Student: The target is the UPF0358 protein BH2626 from Halalkalibacterium halodurans, and its site is formed mostly by helices.

Target sequence: MSAETVTGHNEKAYALLKSDAEKIRKLIEVQLENLTMPQCPLYEEVLDTQMFGLSREIDFAIRLELIDEEQGKQLLSELERKLADLHEATVRK

Starting minibinder, 65 residues: SPEKTFKRAALDFAESLQKIIQFIKDIIDEDAKRDNSAFVKDLQKEMKEIQAILRTTFYVFSLLP

The predicted pose of the binder on its target:
Amino acid sequence: MSAETVTGHNEKAYALLKSDAEKIRKLIEVQLENLTMPQCPLYEEVLDTQMFGLSREIDFAIRLELIDEEQGKQLLSELERKLADLHEATVRK
Amino acid sequence: SPEKTFKRAALDFAESLQKIIQFIKDIIDEDAKRDNSAFVKDLQKEMKEIQAILRTTFYVFSLLP
Repeated sequence: MSAETVTGHNEKAYALLKSDAEKIRKLIEVQLENLTMPQCPLYEEVLDTQMFGLSREIDFAIRLELIDEEQGKQLLSELERKLADLHEATVRK
Repeated sequence: SPEKTFKRAALDFAESLQKIIQFIKDIIDEDAKRDNSAFVKDLQKEMKEIQAILRTTFYVFSLLP
């Protein structure tokens, strides 16, 4: 029972975190394709809050051993790279 | 409109975040039934603090047009 439950929690946790990461990634891609944003600071603040929330979820999941540190780093690094692309696109414009 | 699309996506993410936070909280609370260690108690306390910060932030954003 407990072994099966732990395995189920790990797979579900990773799937949920990946789904959330994908949602943020998609949002960044939409902004990269539509650089008509007269209120950039507001959108950046919302996106930063979403990144903060995801990073806290990942930290809890790692500390509970639902995912390992490499999985968490991979999820975050892909998003941080996309955010950097967005920042460069808005600064360079 | 990109503004409306962005706001709707942000609210959809906030809902998804709450589901994952609740999933993790349920695991912590289950562990707390069998483990009264400082580690589990610290996790419960930190989870409450994070939930409060996120709830306040998202509530403020929901009041914007």

How do they fit together?

Tutor: The binder lays two helices across a surface that mixes hydrophobic target residues, such as Leu27 and Phe60, with polar ones, such as Asp20 and Gln50. All structures and binding effects here are computed, not measured at the bench. Each step alters the best binder so far, the incumbent, and is judged against it.

Student: Does F13G+T56R damage binding?

Tutor: It doesn't; predicted binding improves greatly, and this becomes the incumbent. In the binder's first helix, Phe13 lies against target Asp20, Lys23, Ile24 and Gln50, a patch glycine only grazes. Position 56, in the second helix, makes no lasting contact either way. Removing the ring may relieve crowding among mostly polar neighbours, but neither substitution is tested alone.

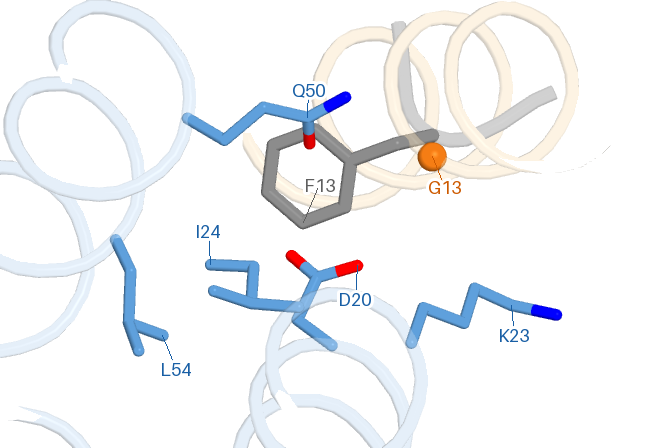
F13G, with the old side chain in gray, the new residue in orange, and target Asp20, Lys23, Ile24 and Gln50 in blue. In every panel, a dashed line is a polar contact in that particular model; only those that persist from model to model count as bonds in the text.

Student: Up, down, or flat: binding after G13Q?

Tutor: Far down in the prediction, so Gly13 stays. Glutamine hydrogen-bonds to target Asp20 and Gln50, but binder Ser16 and Ala10 lose their own bonds to those residues. A long side chain here seems to displace its neighbours' interactions.

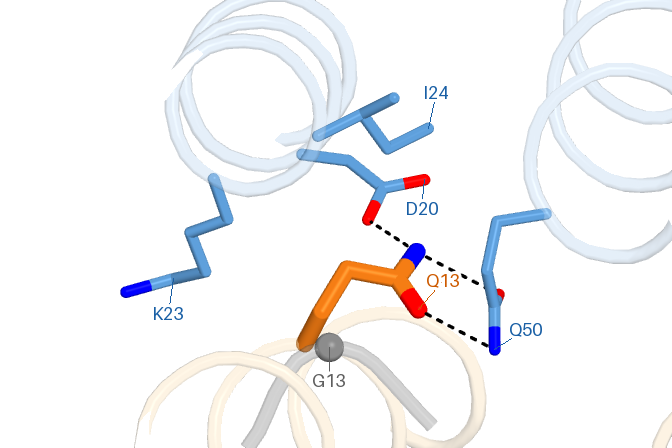
G13Q beside target Asp20, Lys23, Ile24 and Gln50.

Student: Is the binder worse than the incumbent after F23E?

Tutor: Yes, it is predicted to bind far worse. Binder Phe23 rests on target Lys12, Ala13 and Leu16, whereas glutamate hardly reaches Lys12 and Leu16. The nearby positive charge apparently cannot make up for lost hydrophobic packing.

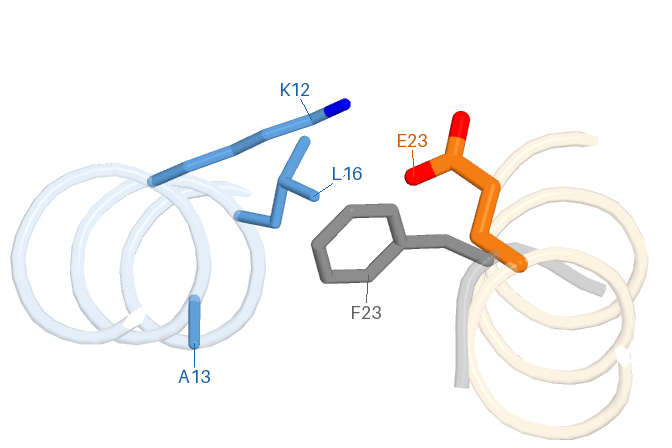
F23E beside target Lys12, Ala13 and Leu16.

Student: Does L17M harm binding?

Tutor: It doesn't; modelled binding improves slightly, and Met17 is carried forward. Midway along the first helix, leucine meets target Asp20, Gln50, Gly53 and Leu54, while methionine keeps only Gln50 and Gly53. An unbranched, flexible chain may settle more easily, though the contacts alone don't explain the gain.

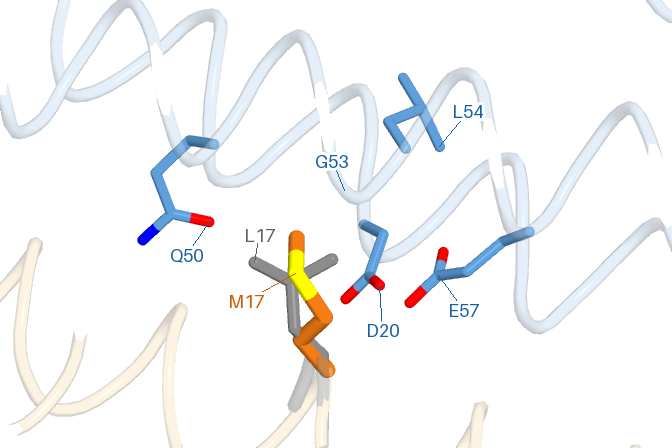
L17M among target Asp20, Gln50, Gly53 and Leu54.

Student: Is binding up, down, or flat after D12A?

Tutor: Flat, as computed, so the incumbent stands. Binder Asp12 forms a salt bridge with target Lys23, which alanine merely brushes. The bridge may be worth little, as is common when water competes for the charges.

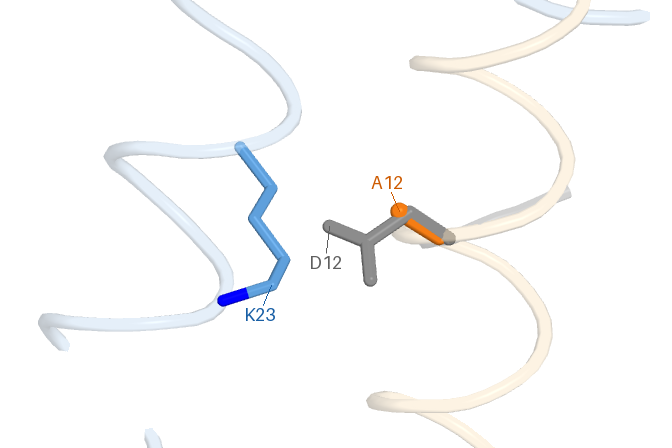
D12A beside target Lys23.

Student: Does D12A+D31I make a worse binder?

Tutor: No, it is expected to bind about the same, and neither is kept. The bridge to target Lys23 goes again, and binder position 31, late in the first helix, only skims target Leu64 with either side chain.

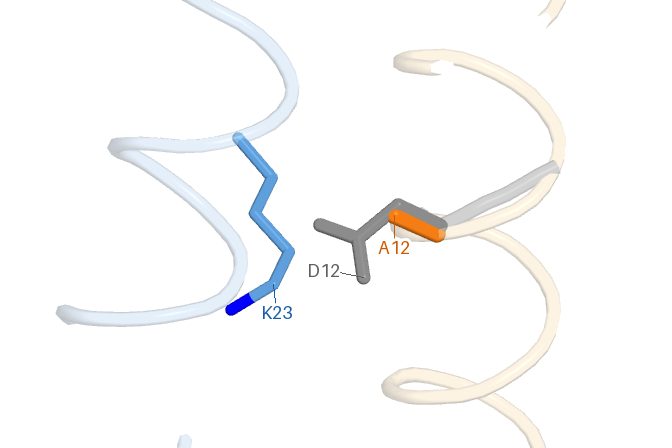
D12A, from D12A+D31I, with target Lys23.

Student: Assess whether M17L+I24L damages binding.

Tutor: It doesn't; predicted binding is stable, and the incumbent remains. Binder Leu17 regains target Asp20 and Leu54. Further along that helix, Leu24 keeps target Glu57 but trades Phe60 for Ala61. The effects may be small or may cancel.

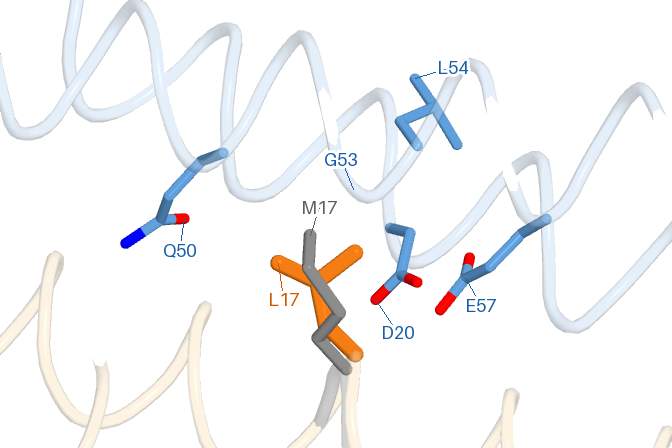
M17L among target Asp20, Gln50, Gly53 and Leu54.

Student: Up, down, or flat after E46D?

Tutor: Flat in the model, so Glu46 stays in the second helix. Aspartate preserves the contact with target Phe60 and the salt bridge to Arg63. It also avoids the like charge of target Asp59, without evident benefit.

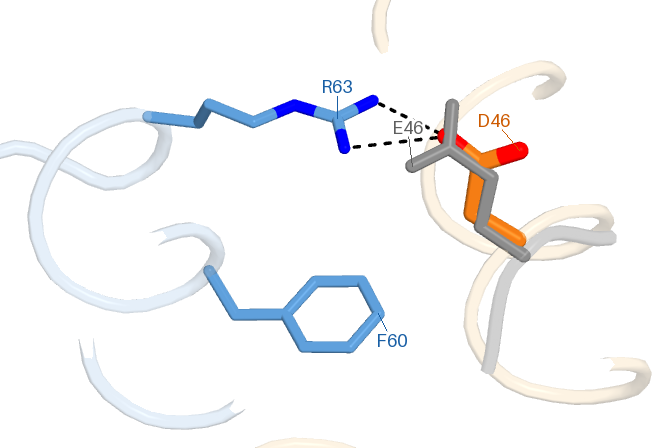
E46D beside target Phe60 and Arg63.

Student: Is the binder worse after M17Q?

Tutor: No, its predicted binding is about the same, and Met17 remains. Glutamine replaces packing against target Gln50 and Gly53 with a hydrogen bond to the Gln50 backbone, plausibly an even exchange.

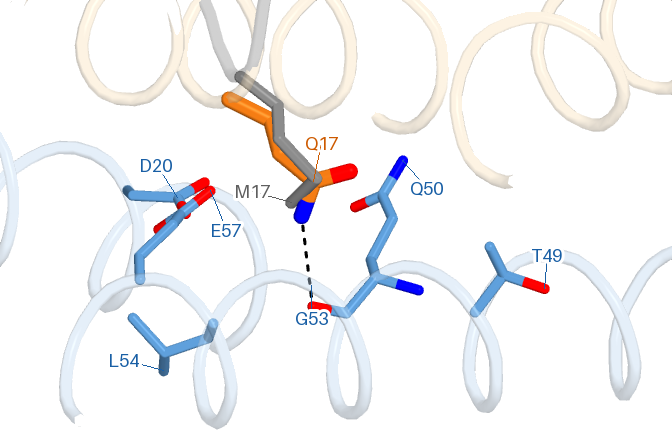
M17Q with target Gln50, Gly53 and their neighbours.

Student: Does A10W+E46M damage binding?

Tutor: It does; computed binding suffers greatly, and both are dropped. Binder Ala10 hydrogen-bonds through its backbone to target Gln50; tryptophan instead presses against target Leu27, Val46 and Gln50. Binder Met46 touches target Arg56 and Phe60 but cannot form the Arg63 salt bridge. Crowding, the lost charge pair, or both could be responsible.

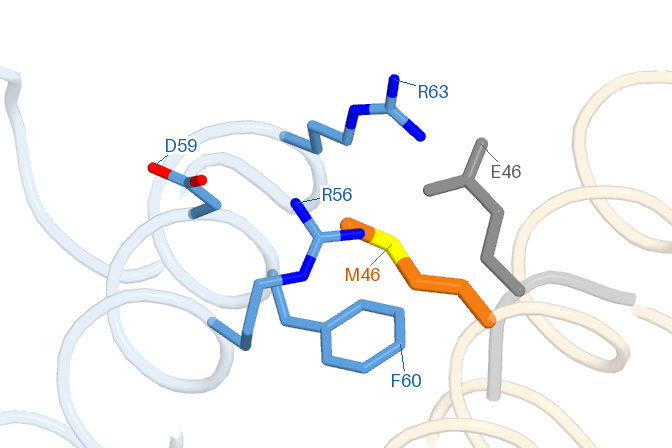
E46M among target Arg56, Asp59, Phe60 and Arg63.

Student: Up, down, or flat: binding after T57A+V60L?

Tutor: Slightly up, by prediction, giving a new incumbent. Both sit late in the second helix. Ala57 keeps threonine's contact with target Thr49, while Leu60 gives up valine's contact with target Glu45. Binder Leu54 gains target Phe52 and Gly53, and binder Phe58 gains Thr49, so the pair may seat this helix better.

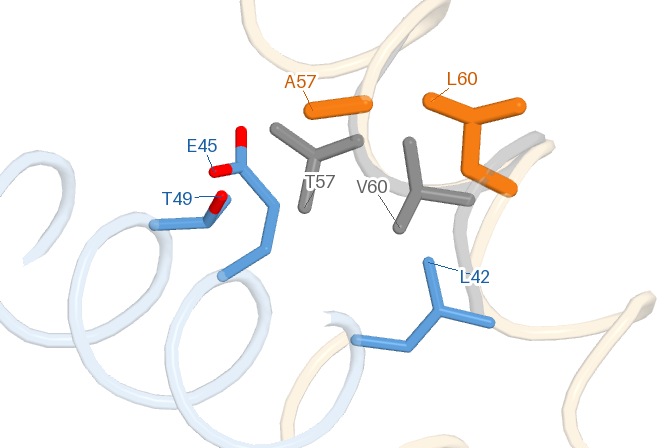
T57A+V60L with target Leu42, Glu45 and Thr49.

Student: Does T5E leave the binder worse than the incumbent?

Tutor: No, modelled binding is much the same, and Thr5 stays. Both side chains touch target Val30 from the start of the first helix, and the added charge finds no partner.

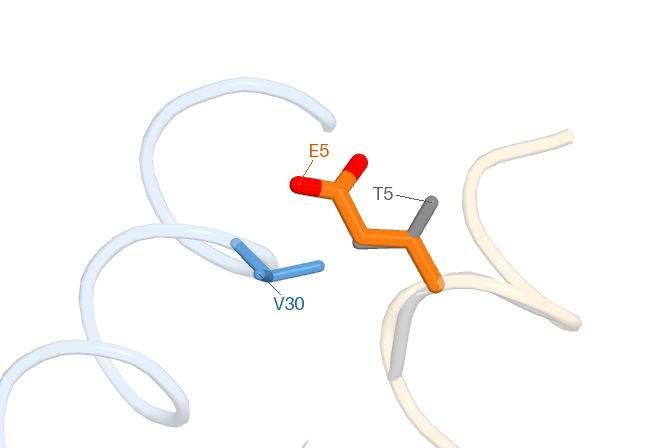
T5E beside target Val30.

Student: Assess whether G13N harms binding.

Tutor: It doesn't; predicted binding holds steady, and glycine is retained. Asparagine turns faint contacts into hydrogen bonds with target Gln50 and the Lys23 backbone, although binder Asp12 loses its salt bridge. Being smaller than glutamine or phenylalanine, it may fit where they crowd.

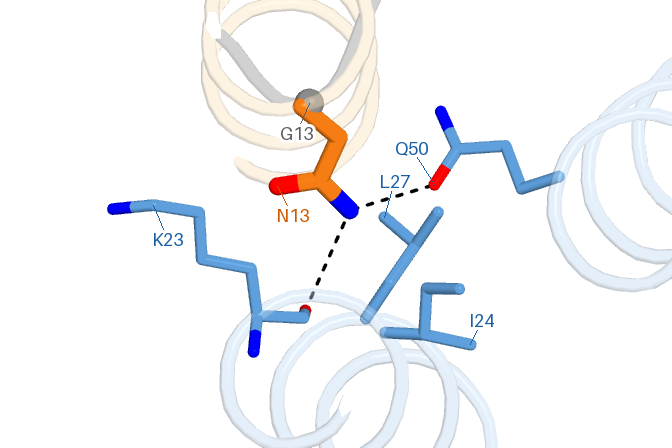
G13N among target Lys23, Ile24, Leu27 and Gln50.

Student: Does binding go up, down, or stay flat with F58V?

Tutor: Down, in the prediction, so Phe58 stays. Its ring reaches from the second helix to target Thr49, while valine has no stable contact. Binder Leu54 also loses target Phe52, suggesting that the ring helps position the helix.

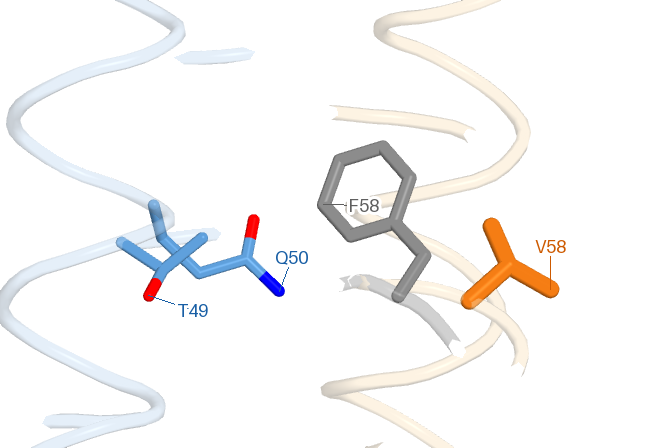
F58V beside target Thr49 and Gln50.

Student: Is the binder worse after P65V?

Tutor: No, it is expected to bind similarly, and proline stays. This residue ends the binder's tail, and simply swaps a glancing contact with target Tyr43 for one with Leu42.

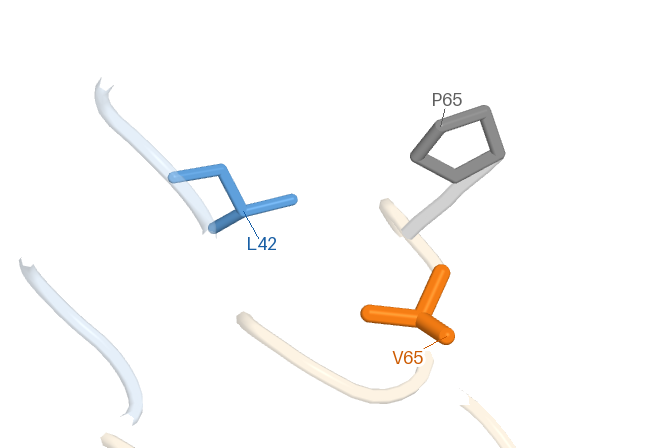
P65V near target Leu42, with the old binder overlaid on the new pose.

Student: Does I20T damage binding?

Tutor: It doesn't; computed binding improves slightly, and Thr20 joins the incumbent. Like isoleucine, it reaches from the first helix to target Leu16 and Glu57, but it turns plain contact with target Asp20 into a hydrogen bond. A methyl and a hydroxyl probably suit this partly greasy, partly acidic patch.

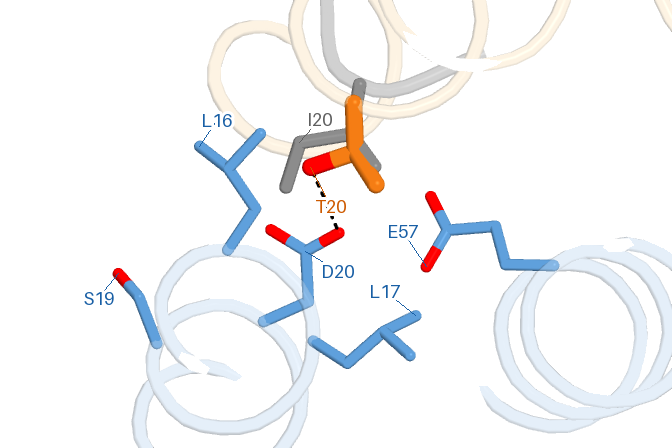
I20T among target Leu16, Asp20 and Glu57.

Student: Up, down, or flat after I24E?

Tutor: Flat, as modelled, so binder Ile24 remains. Glutamate loses target Phe60 and stays against target Glu57. That sounds unfavourable, and the contacts don't explain why it is tolerated.

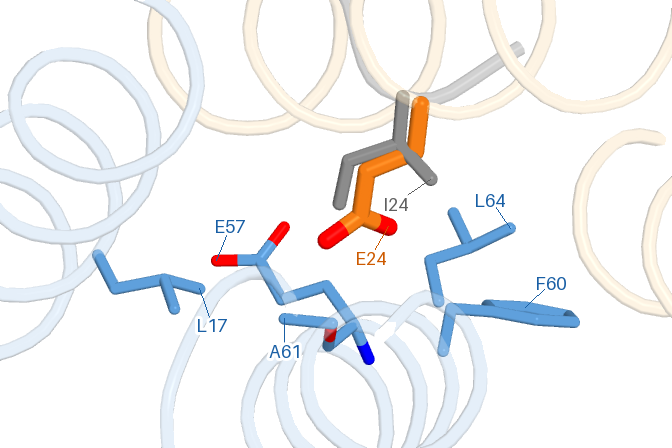
I24E near target Glu57, Phe60 and Ala61.

Student: Does F6V make a worse binder?

Tutor: No, predicted binding is about equal, and Phe6 stays. Early in the first helix, valine keeps target Val30, Gln31 and Tyr43, loses Leu27 and Val46, and adds Met37. Binder Ala10 picks up target Leu27, which may compensate.

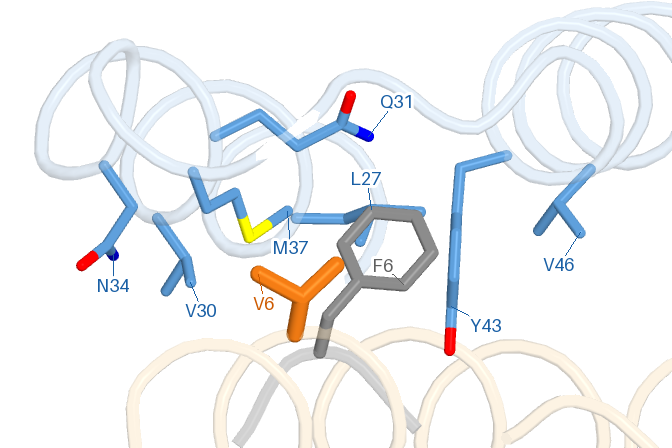
F6V among target Leu27, Val30, Gln31, Met37, Tyr43 and Val46.

Student: Assess whether A9V+M17L damages binding.

Tutor: It doesn't; computed binding is stable, and neither is adopted. Binder Val9 adds target Lys26 to alanine's contact with Leu27. Binder Leu17 gains target Asp20 but loses Gly53 and Glu57, so packing seems redistributed without net gain.

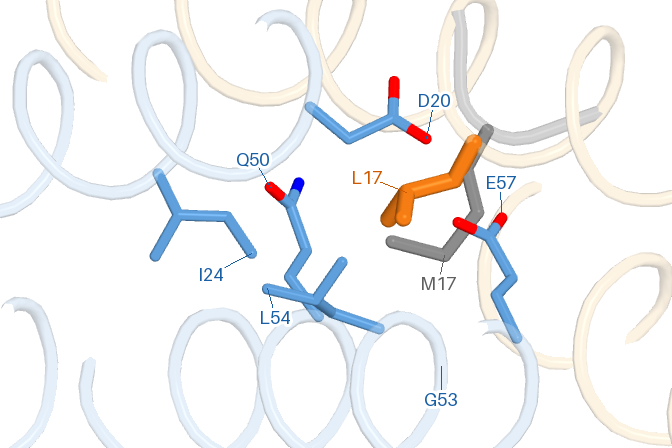
M17L with target Asp20, Gln50, Gly53, Leu54 and Glu57.

Student: Which design ranks best overall?

Tutor: The one carrying F13G+L17M+I20T+T56R+T57A+V60L. It is predicted to bind far better than the start, with a confidently modelled interface.

Its sequence: SPEKTFKRAALDGAESMQKTIQFIKDIIDEDAKRDNSAFVKDLQKEMKEIQAILRRAFYLFSLLP

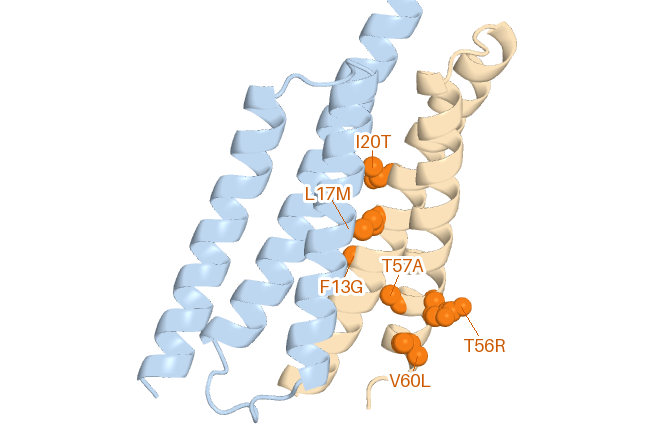
The whole final complex, with the target pale blue, the binder pale orange, and side chains that differ from the start as orange spheres.

Student: What does this target want from a binder?

Tutor: The predictions favor aromatic packing at binder positions 23 and 58, near target Leu16 and Thr49 respectively. They favor a compact residue at 13, glycine or asparagine, and lean slightly toward methionine at 17, where glutamine also serves, and threonine at 20, bonded to target Asp20. The best model also surrounds target Phe60 with hydrophobic binder residues, including Leu43, Met47 and Ile50, and pairs an acid at 46 with target Arg63. Binder positions 5, 6, 12, 24 and 65 tolerate the alternatives tried.

The predictions argue against a long side chain at 13, an acid at 23, shrinking 58 to valine, and combining bulk at 10 with loss of the acid at 46. They also caution that a new hydrogen bond may not help if it displaces existing ones.